# Substitutions in a minibinder against a Ruminococcus cofactor biosynthesis protein

The target is the dinitrogenase iron-molybdenum cofactor biosynthesis protein from Ruminococcus.

Target sequence: MIYKIAFASSDGENINEHFGAAKKFYIAEIDTEKDDYDIGGHVDVKPSCNGGQHEVSGFAAALDALGDVSAVVAQRAGPGAKKYIEEQGIRVYQIPLSIEQALCLLMEEKQWEVDKWRSHTKN

Starting sequence of the 94-residue minibinder: NNPDEVLRRALPDVSEERLEKLMKVVREVKAEFGAPDLSVEGDGDEVVFRYRGEPIFRLRRADVPMLPDIDRYLYAFRRLLRIKLRRAIRAAAQ

Predicted structure:
Amino acid sequence: MIYKIAFASSDGENINEHFGAAKKFYIAEIDTEKDDYDIGGHVDVKPSCNGGQHEVSGFAAALDALGDVSAVVAQRAGPGAKKYIEEQGIRVYQIPLSIEQALCLLMEEKQWEVDKWRSHTKN
Amino acid sequence: NNPDEVLRRALPDVSEERLEKLMKVVREVKAEFGAPDLSVEGDGDEVVFRYRGEPIFRLRRADVPMLPDIDRYLYAFRRLLRIKLRRAIRAAAQ
């Protein structure tokens, strides 16, 4: 299986941006059959603005630019952004690590199930 | 040389508990691959992992003592090291 993950990053190495402030998202793929990953290029987005309806339309525009991702990873995601993204069926992770470390953390915790495991507290 | 001794010398500011956990991960990865050619060395402010002399991963000394959740970091590190080593082995077989 191939899963696409978007990372909020200014430098392509570190997850150093808040979702609403990020100008770039790097798209990586996890290949569960090869037990490996591939970090692709980035997508430029207009940062989601402060407050009101502008934030919601900005979140929608950002997600449209990201395409068919299974999850979004940022240093932080505000409650409004997190709620909006999760309502689209996309998982949100707040992981202040490098992109490669975060990919491996997600893969180690049985891929895209990290959110479920956090809520159930399983080995 | 002995990866445990290299890691200890390279990471003098890391608690013994953290250092032992890191050493265990490195030993387990080497054992998993039966991986004779994975070496570790200190290099400036980094610890460099090599396969047959070629660098495959770099760990900054300053990052290790500052980690708020060492167990979560080591889960990520174990897999990352495994992937880098597997890639290097495949490349050498080409």

Nothing here is measured in an experiment: all structures and effects on binding are computational predictions.

1. We begin with R79S, in helix 4 of the binder, which is predicted to weaken binding. In the parent, meaning the best design so far, R79 forms salt bridges with the target's D35 and E108 and lies against C104 and M107. With serine, the binder cannot be placed on the target reliably. Presumably a short, neutral side chain supplies neither the reach nor the charge that this acidic spot favors. The starting design remains the parent.

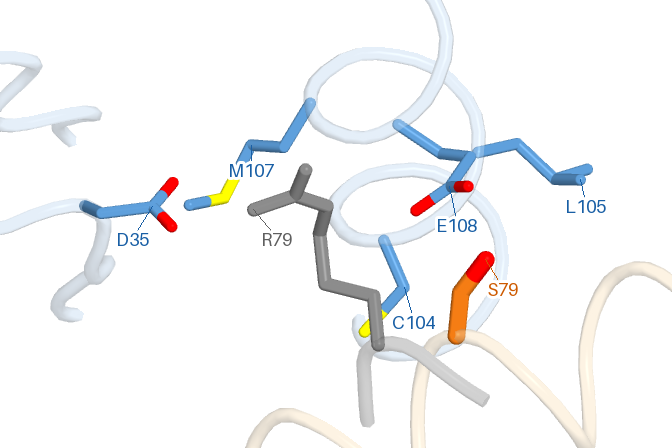
R79S is shown with the old side chain in gray, the new one in orange, and target residues D35, C104, L105, M107 and E108 in blue. Each close-up shows one of several predicted models, with close polar atoms joined by dashes; some don't hold up in repeat predictions, and the text doesn't count them.

2. The next candidate, D63M+R72E, comes out far behind in the prediction. The binder's D63, in helix 3, has no consistent contact with the target, while R72, in helix 4, rests against the target's L105. The candidate's docking is uncertain, so we cannot read its new contacts. Reversing a positive charge beside an acidic surface is a plausible cause, but either substitution could be responsible. Neither is kept.

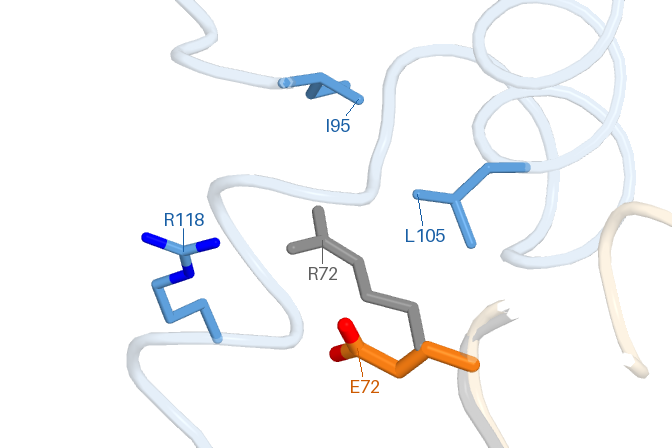
R72E is shown with the candidate laid onto the parent's pose, near target residues I95, L105 and R118.

3. Now take R87E, further along helix 4. Computed binding goes down sharply. The parent's arginine pairs with the target's D36 and donates a hydrogen bond to the backbone of Y37. Glutamate can do neither, and it would bring a negative charge up to D36. That probably explains why no dependable binding arrangement emerges, and R87 stays.

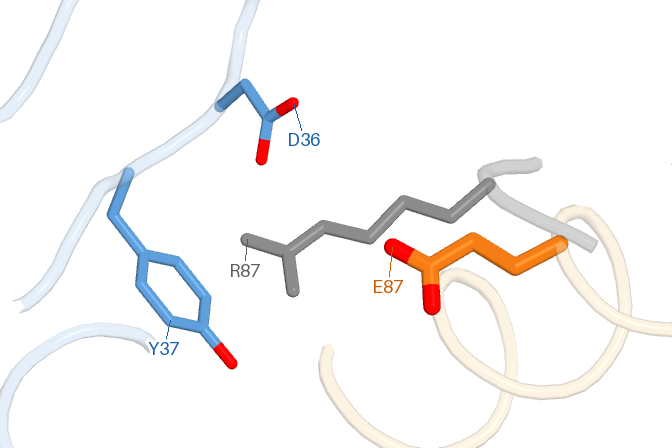
R87E is shown beside target residues D36 and Y37.

4. L80F, also in helix 4, is predicted to be very damaging. Leucine nestles against the target's Y37, E100 and C104, whereas the phenylalanine candidate finds no well-defined position on the target. Both side chains are hydrophobic, so the likely problem is shape: a broad, rigid ring may not fit where leucine does. The parent is unchanged.

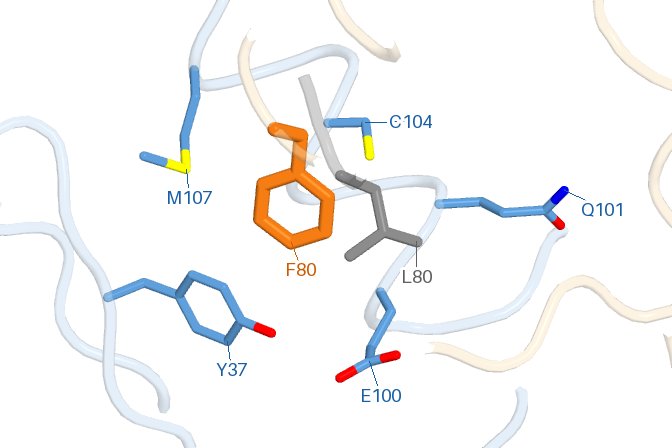
L80F is shown among target residues Y37, E100, Q101, C104 and M107.

5. With F57A, in strand 3 of the binder, computed binding goes up substantially. Neither phenylalanine nor alanine keeps in contact with the target. Elsewhere, the binder's Y73 gains a backbone hydrogen bond to the target's Q101. Removing a bulky ring may let helix 4 settle differently, although the contacts alone do not explain so large a gain. This candidate becomes the parent.

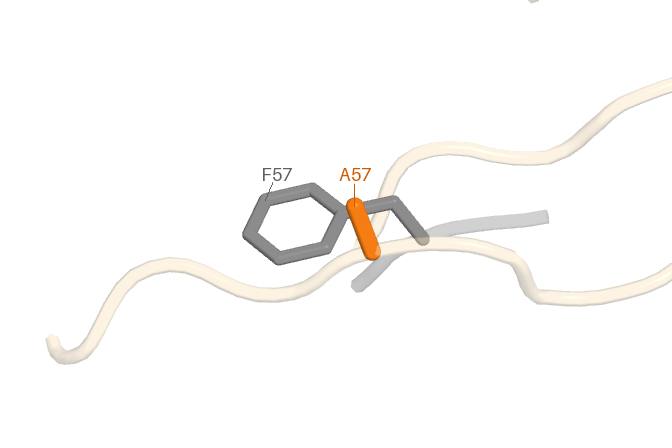
F57A is shown in close-up, with no target residue near enough to be drawn.

6. Back in helix 4, the predicted effect of K84H is strongly negative. Lysine's salt bridge with the target's E100 gives way to hydrogen bonds from histidine to Y37 and E100. The binder's Y73 also loses its hydrogen bond and packing with Q101, and its L80 parts from Y37. A shorter, mostly neutral ring seems a poor replacement for a flexible positive side chain, even when it finds polar partners. Lysine is retained.

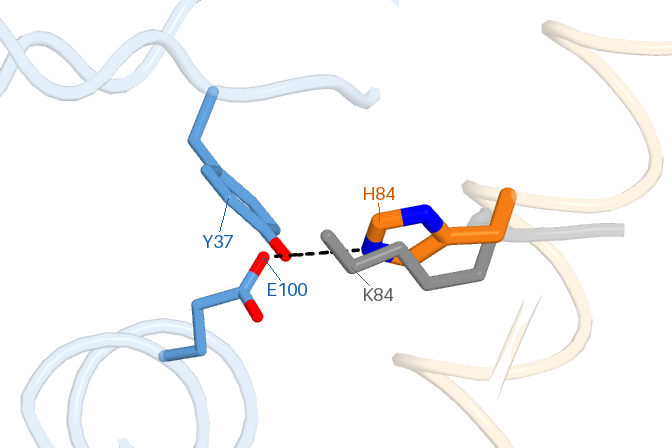
K84H is shown with target residues Y37 and E100.

7. R79K+R87K, both in helix 4, is predicted to weaken binding greatly. The salt bridges survive, from K79 to the target's D35 and E108 and from K87 to D36. However, position 87 loses its hydrogen bond and packing with the target's Y37. The binder's Y75 gains contact with L105, but Y73 loses its hydrogen bond to Q101, A76 leaves C104, and I83 leaves D36. Charge alone is apparently not enough, and arginine's reach and broad hydrogen-bonding group may matter at one or both positions. Both arginines stay.

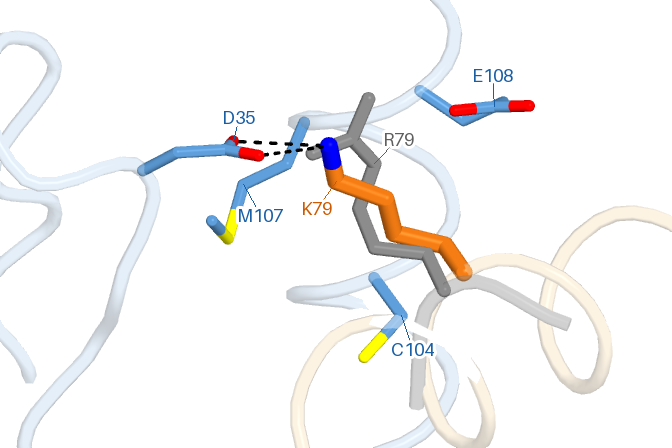
R79K is shown with target residues D35, C104, M107 and E108.

8. The candidate carrying I83V falls far behind in the prediction. In the parent, this helix 4 isoleucine sits against the target's D36, Y37 and M107. Valine is also branched and hydrophobic, and only one carbon smaller, yet the modelled complex becomes unreliable. The extra carbon may be needed to fill the space against the target, and isoleucine is kept.

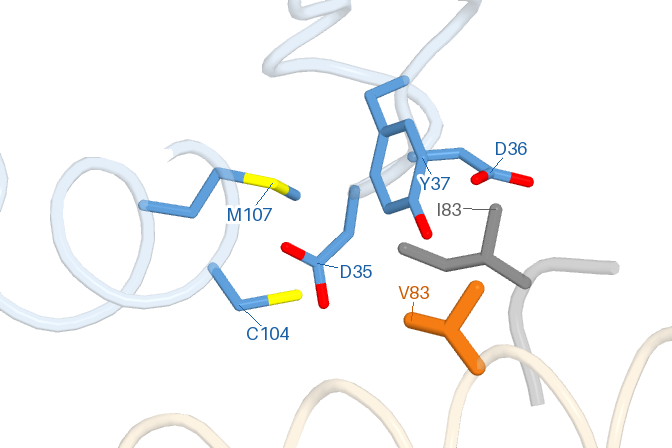
I83V is shown among target residues D35, D36, Y37, C104 and M107.

9. A31G, in helix 2 of the binder, is predicted to be tolerated, with essentially no change. Neither residue engages the target in any lasting way. Glycine generally favors a helix less than alanine does, but no such cost is evident in this comparison. The substitution is not carried forward.

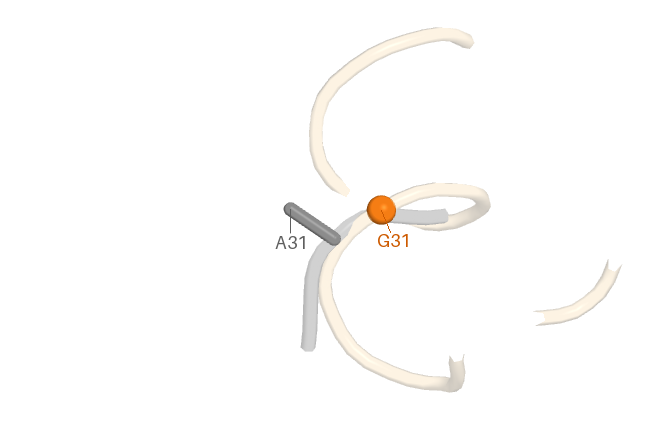
A31G is shown with no target residue close enough to appear.

10. Y75A, in helix 4, is predicted to be advantageous. Tyrosine lies against the target's E108, and alanine keeps that contact despite its much smaller size. The ring therefore appears dispensable, though the contacts do not tell us why removing it helps. Y75A joins F57A in the new parent.

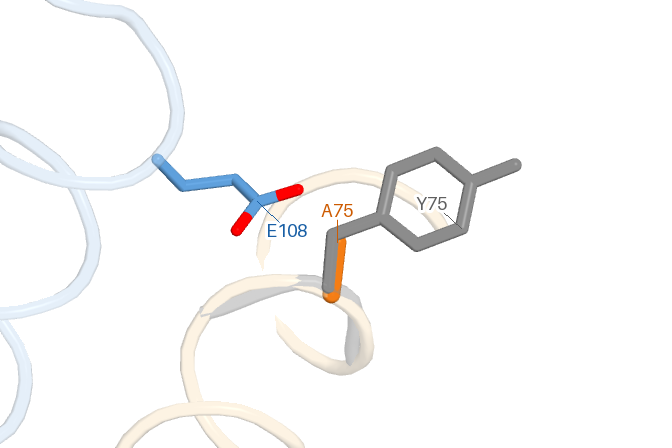
Y75A is shown next to target residue E108.

11. E46Y+L67V comes out ahead in the prediction. In the binder's strand 2, E46 has no regular target partner, while tyrosine just grazes the target's E13 and N14. In a binder loop, L67 rests on the target's L97, which valine only brushes. Removing a negative charge near E13 might help, but these faint contacts establish little, and we cannot credit either substitution alone. Both pass into the parent.

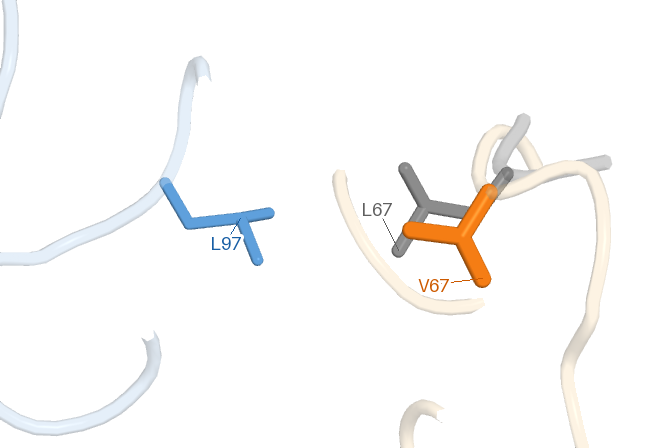
L67V is shown next to target residue L97.

12. With A76L, in helix 4, computed binding drops steeply. Alanine fits against the target's C104 and L105, whereas leucine meets L105 and E108. The binder's R86 gains a hydrogen bond to the backbone of the target's K34, but its R60 loses contact with N14, P96 and L97. Such scattered changes suggest that the larger side chain shifts the binder at a point where it needs to approach closely. Alanine stays.

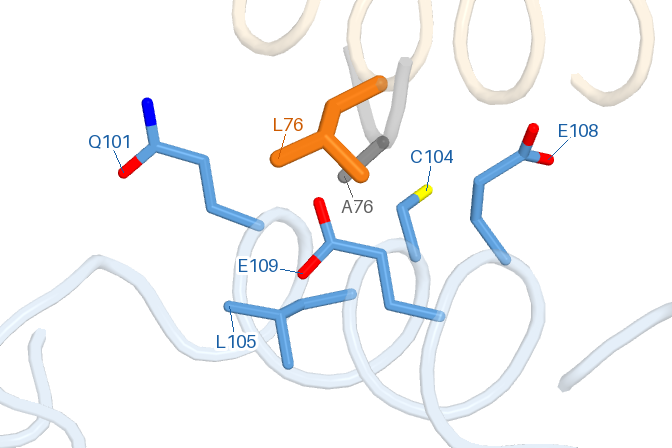
A76L is shown among target residues Q101, C104, L105, E108 and E109.

13. R86M leaves computed binding about where it is. This helix 4 arginine donates a hydrogen bond to the backbone of the target's D35, and methionine makes no persistent contact in its place. The bond seems to contribute little, so a contact in a model need not be an important one. The parent keeps R86.

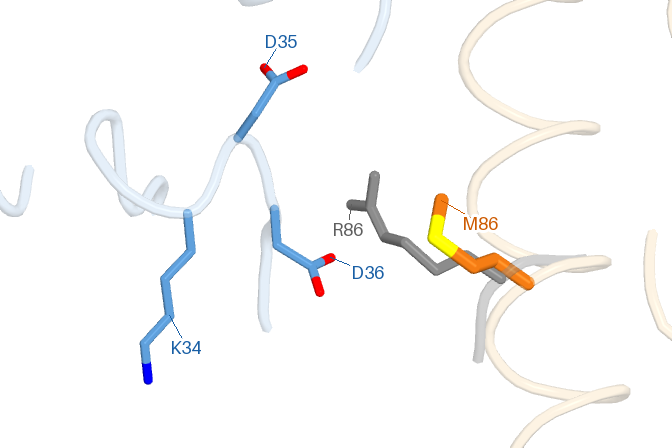
R86M is shown with target residues K34, D35 and D36.

14. For L80K, in helix 4, the predicted effect is negative. Lysine still lies along the target's E100 and C104 and adds a hydrogen bond to Q101, but it gives up leucine's contact with Y37. Together with L80F, this suggests that the site favors a hydrophobic side chain of leucine's size and shape, and that a new polar bond does not make up for a poorer fit. Leucine is retained.

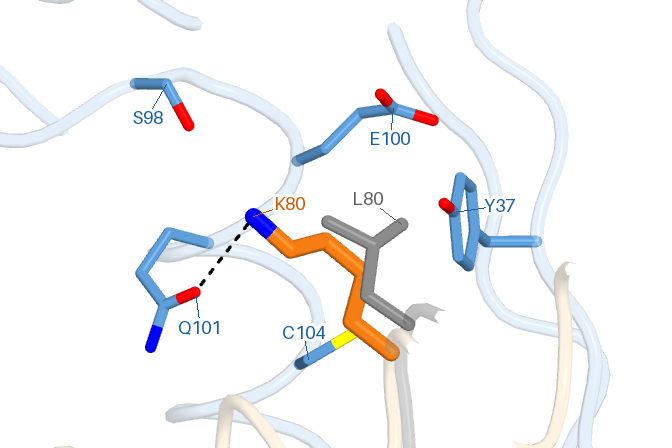
L80K is shown among target residues Y37, S98, E100, Q101 and C104.

15. R58V+V67F comes out roughly level with the parent in the prediction. In the binder's strand 3, valine forfeits the salt bridge from R58 to the target's E13. In the loop, phenylalanine turns a glancing contact with the target's L97 into fuller packing. The binder's R72 also stops resting against E109. A gain may offset a loss, or each change may matter little. Neither substitution is adopted.

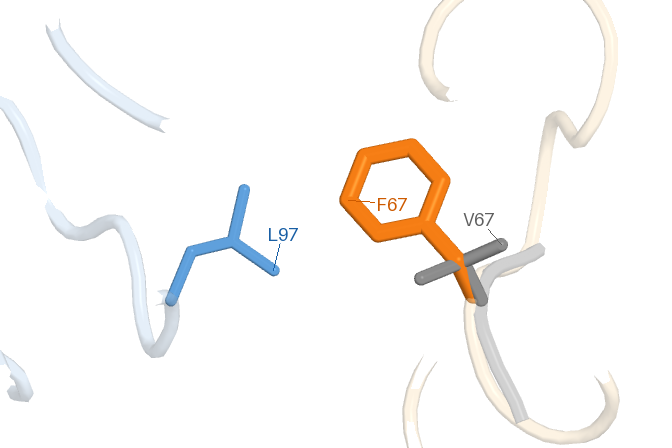
V67F is shown beside target residue L97.

16. Y73G+K84F, both in helix 4, is predicted to be severely damaging. In the parent, Y73 lies against the target's L97 and Q101 and makes a backbone hydrogen bond to Q101, while K84 pairs with E100. The candidate has no trustworthy placement on the target. Glycine removes the ring and may loosen the helix, and phenylalanine cannot form a salt bridge, but we cannot divide the loss between them. The parent stands.

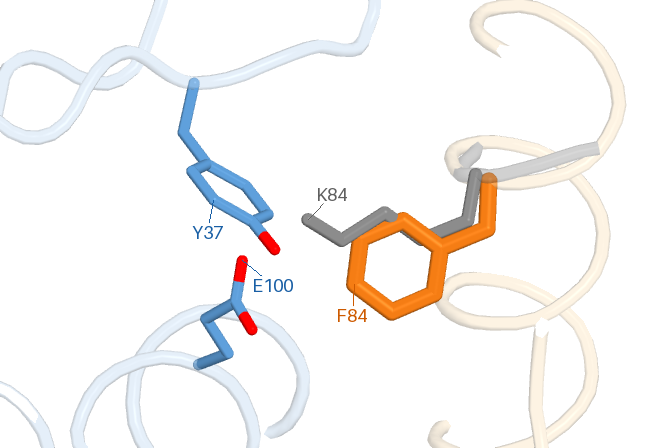
K84F is shown with target residues Y37 and E100.

17. R60S, in strand 3, is predicted to be tolerated, with no clear gain or loss. Arginine forms hydrogen bonds with the target's N14 and the backbone of P96, and it leans on L97. Serine maintains none of this, so these contacts appear expendable. That also suggests their loss is not the main reason for the predicted damage from A76L. R60S is not carried forward.

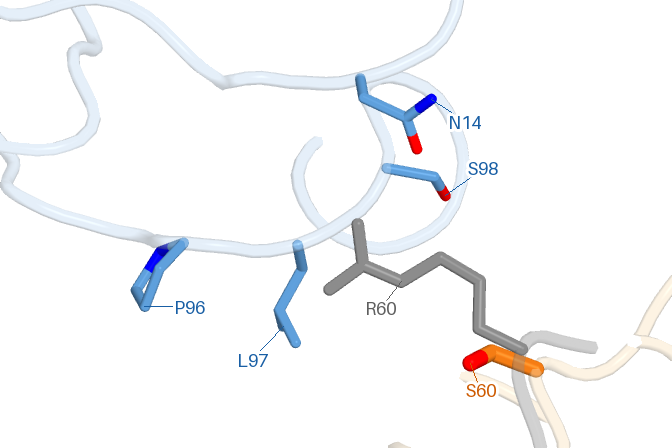
R60S is shown with target residues N14, P96, L97 and S98.

The best design overall is F57A+Y75A+E46Y+L67V. It comes out far ahead of the starting design in the prediction, and its interface is modelled with confidence.

Final sequence: NNPDEVLRRALPDVSEERLEKLMKVVREVKAEFGAPDLSVEGDGDYVVFRYRGEPIARLRRADVPMVPDIDRYLAAFRRLLRIKLRRAIRAAAQ

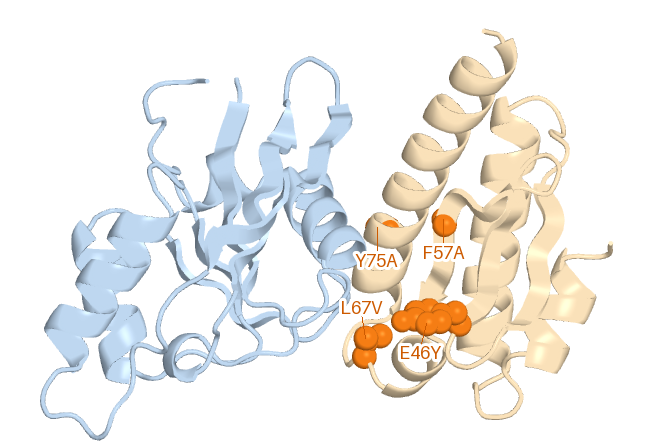
The whole final complex is shown with the target in pale blue, the binder in pale orange, and the side chains that differ from the start as orange spheres.

So what does this target want from a binder? The predictions favor an interface carried by helix 4, with positive side chains reaching the target's acidic residues: R79 to D35 and E108, K84 to E100, and R87 to D36 and the backbone of Y37. Among these, they favor closely fitted hydrophobic side chains, with a small alanine at 76 against the target's C104 and L105, leucine at 80 against Y37, E100 and C104, and isoleucine at 83 against Y37. The binder's R72 and aromatic Y73 also look worth keeping, although each is changed only alongside another substitution.

Outside that core, the predictions favor alanine over the aromatic residues at binder positions 57 and 75, and Y46 with V67 as a pair, for reasons the contacts leave open. They are largely indifferent to losing the contacts of the binder's R60 or R86. They argue against removing or reversing the central positive charges, exchanging R79 and R87 together for lysine, adding bulk at 76, placing an aromatic ring or a charge at 80, and shortening the side chain at 83.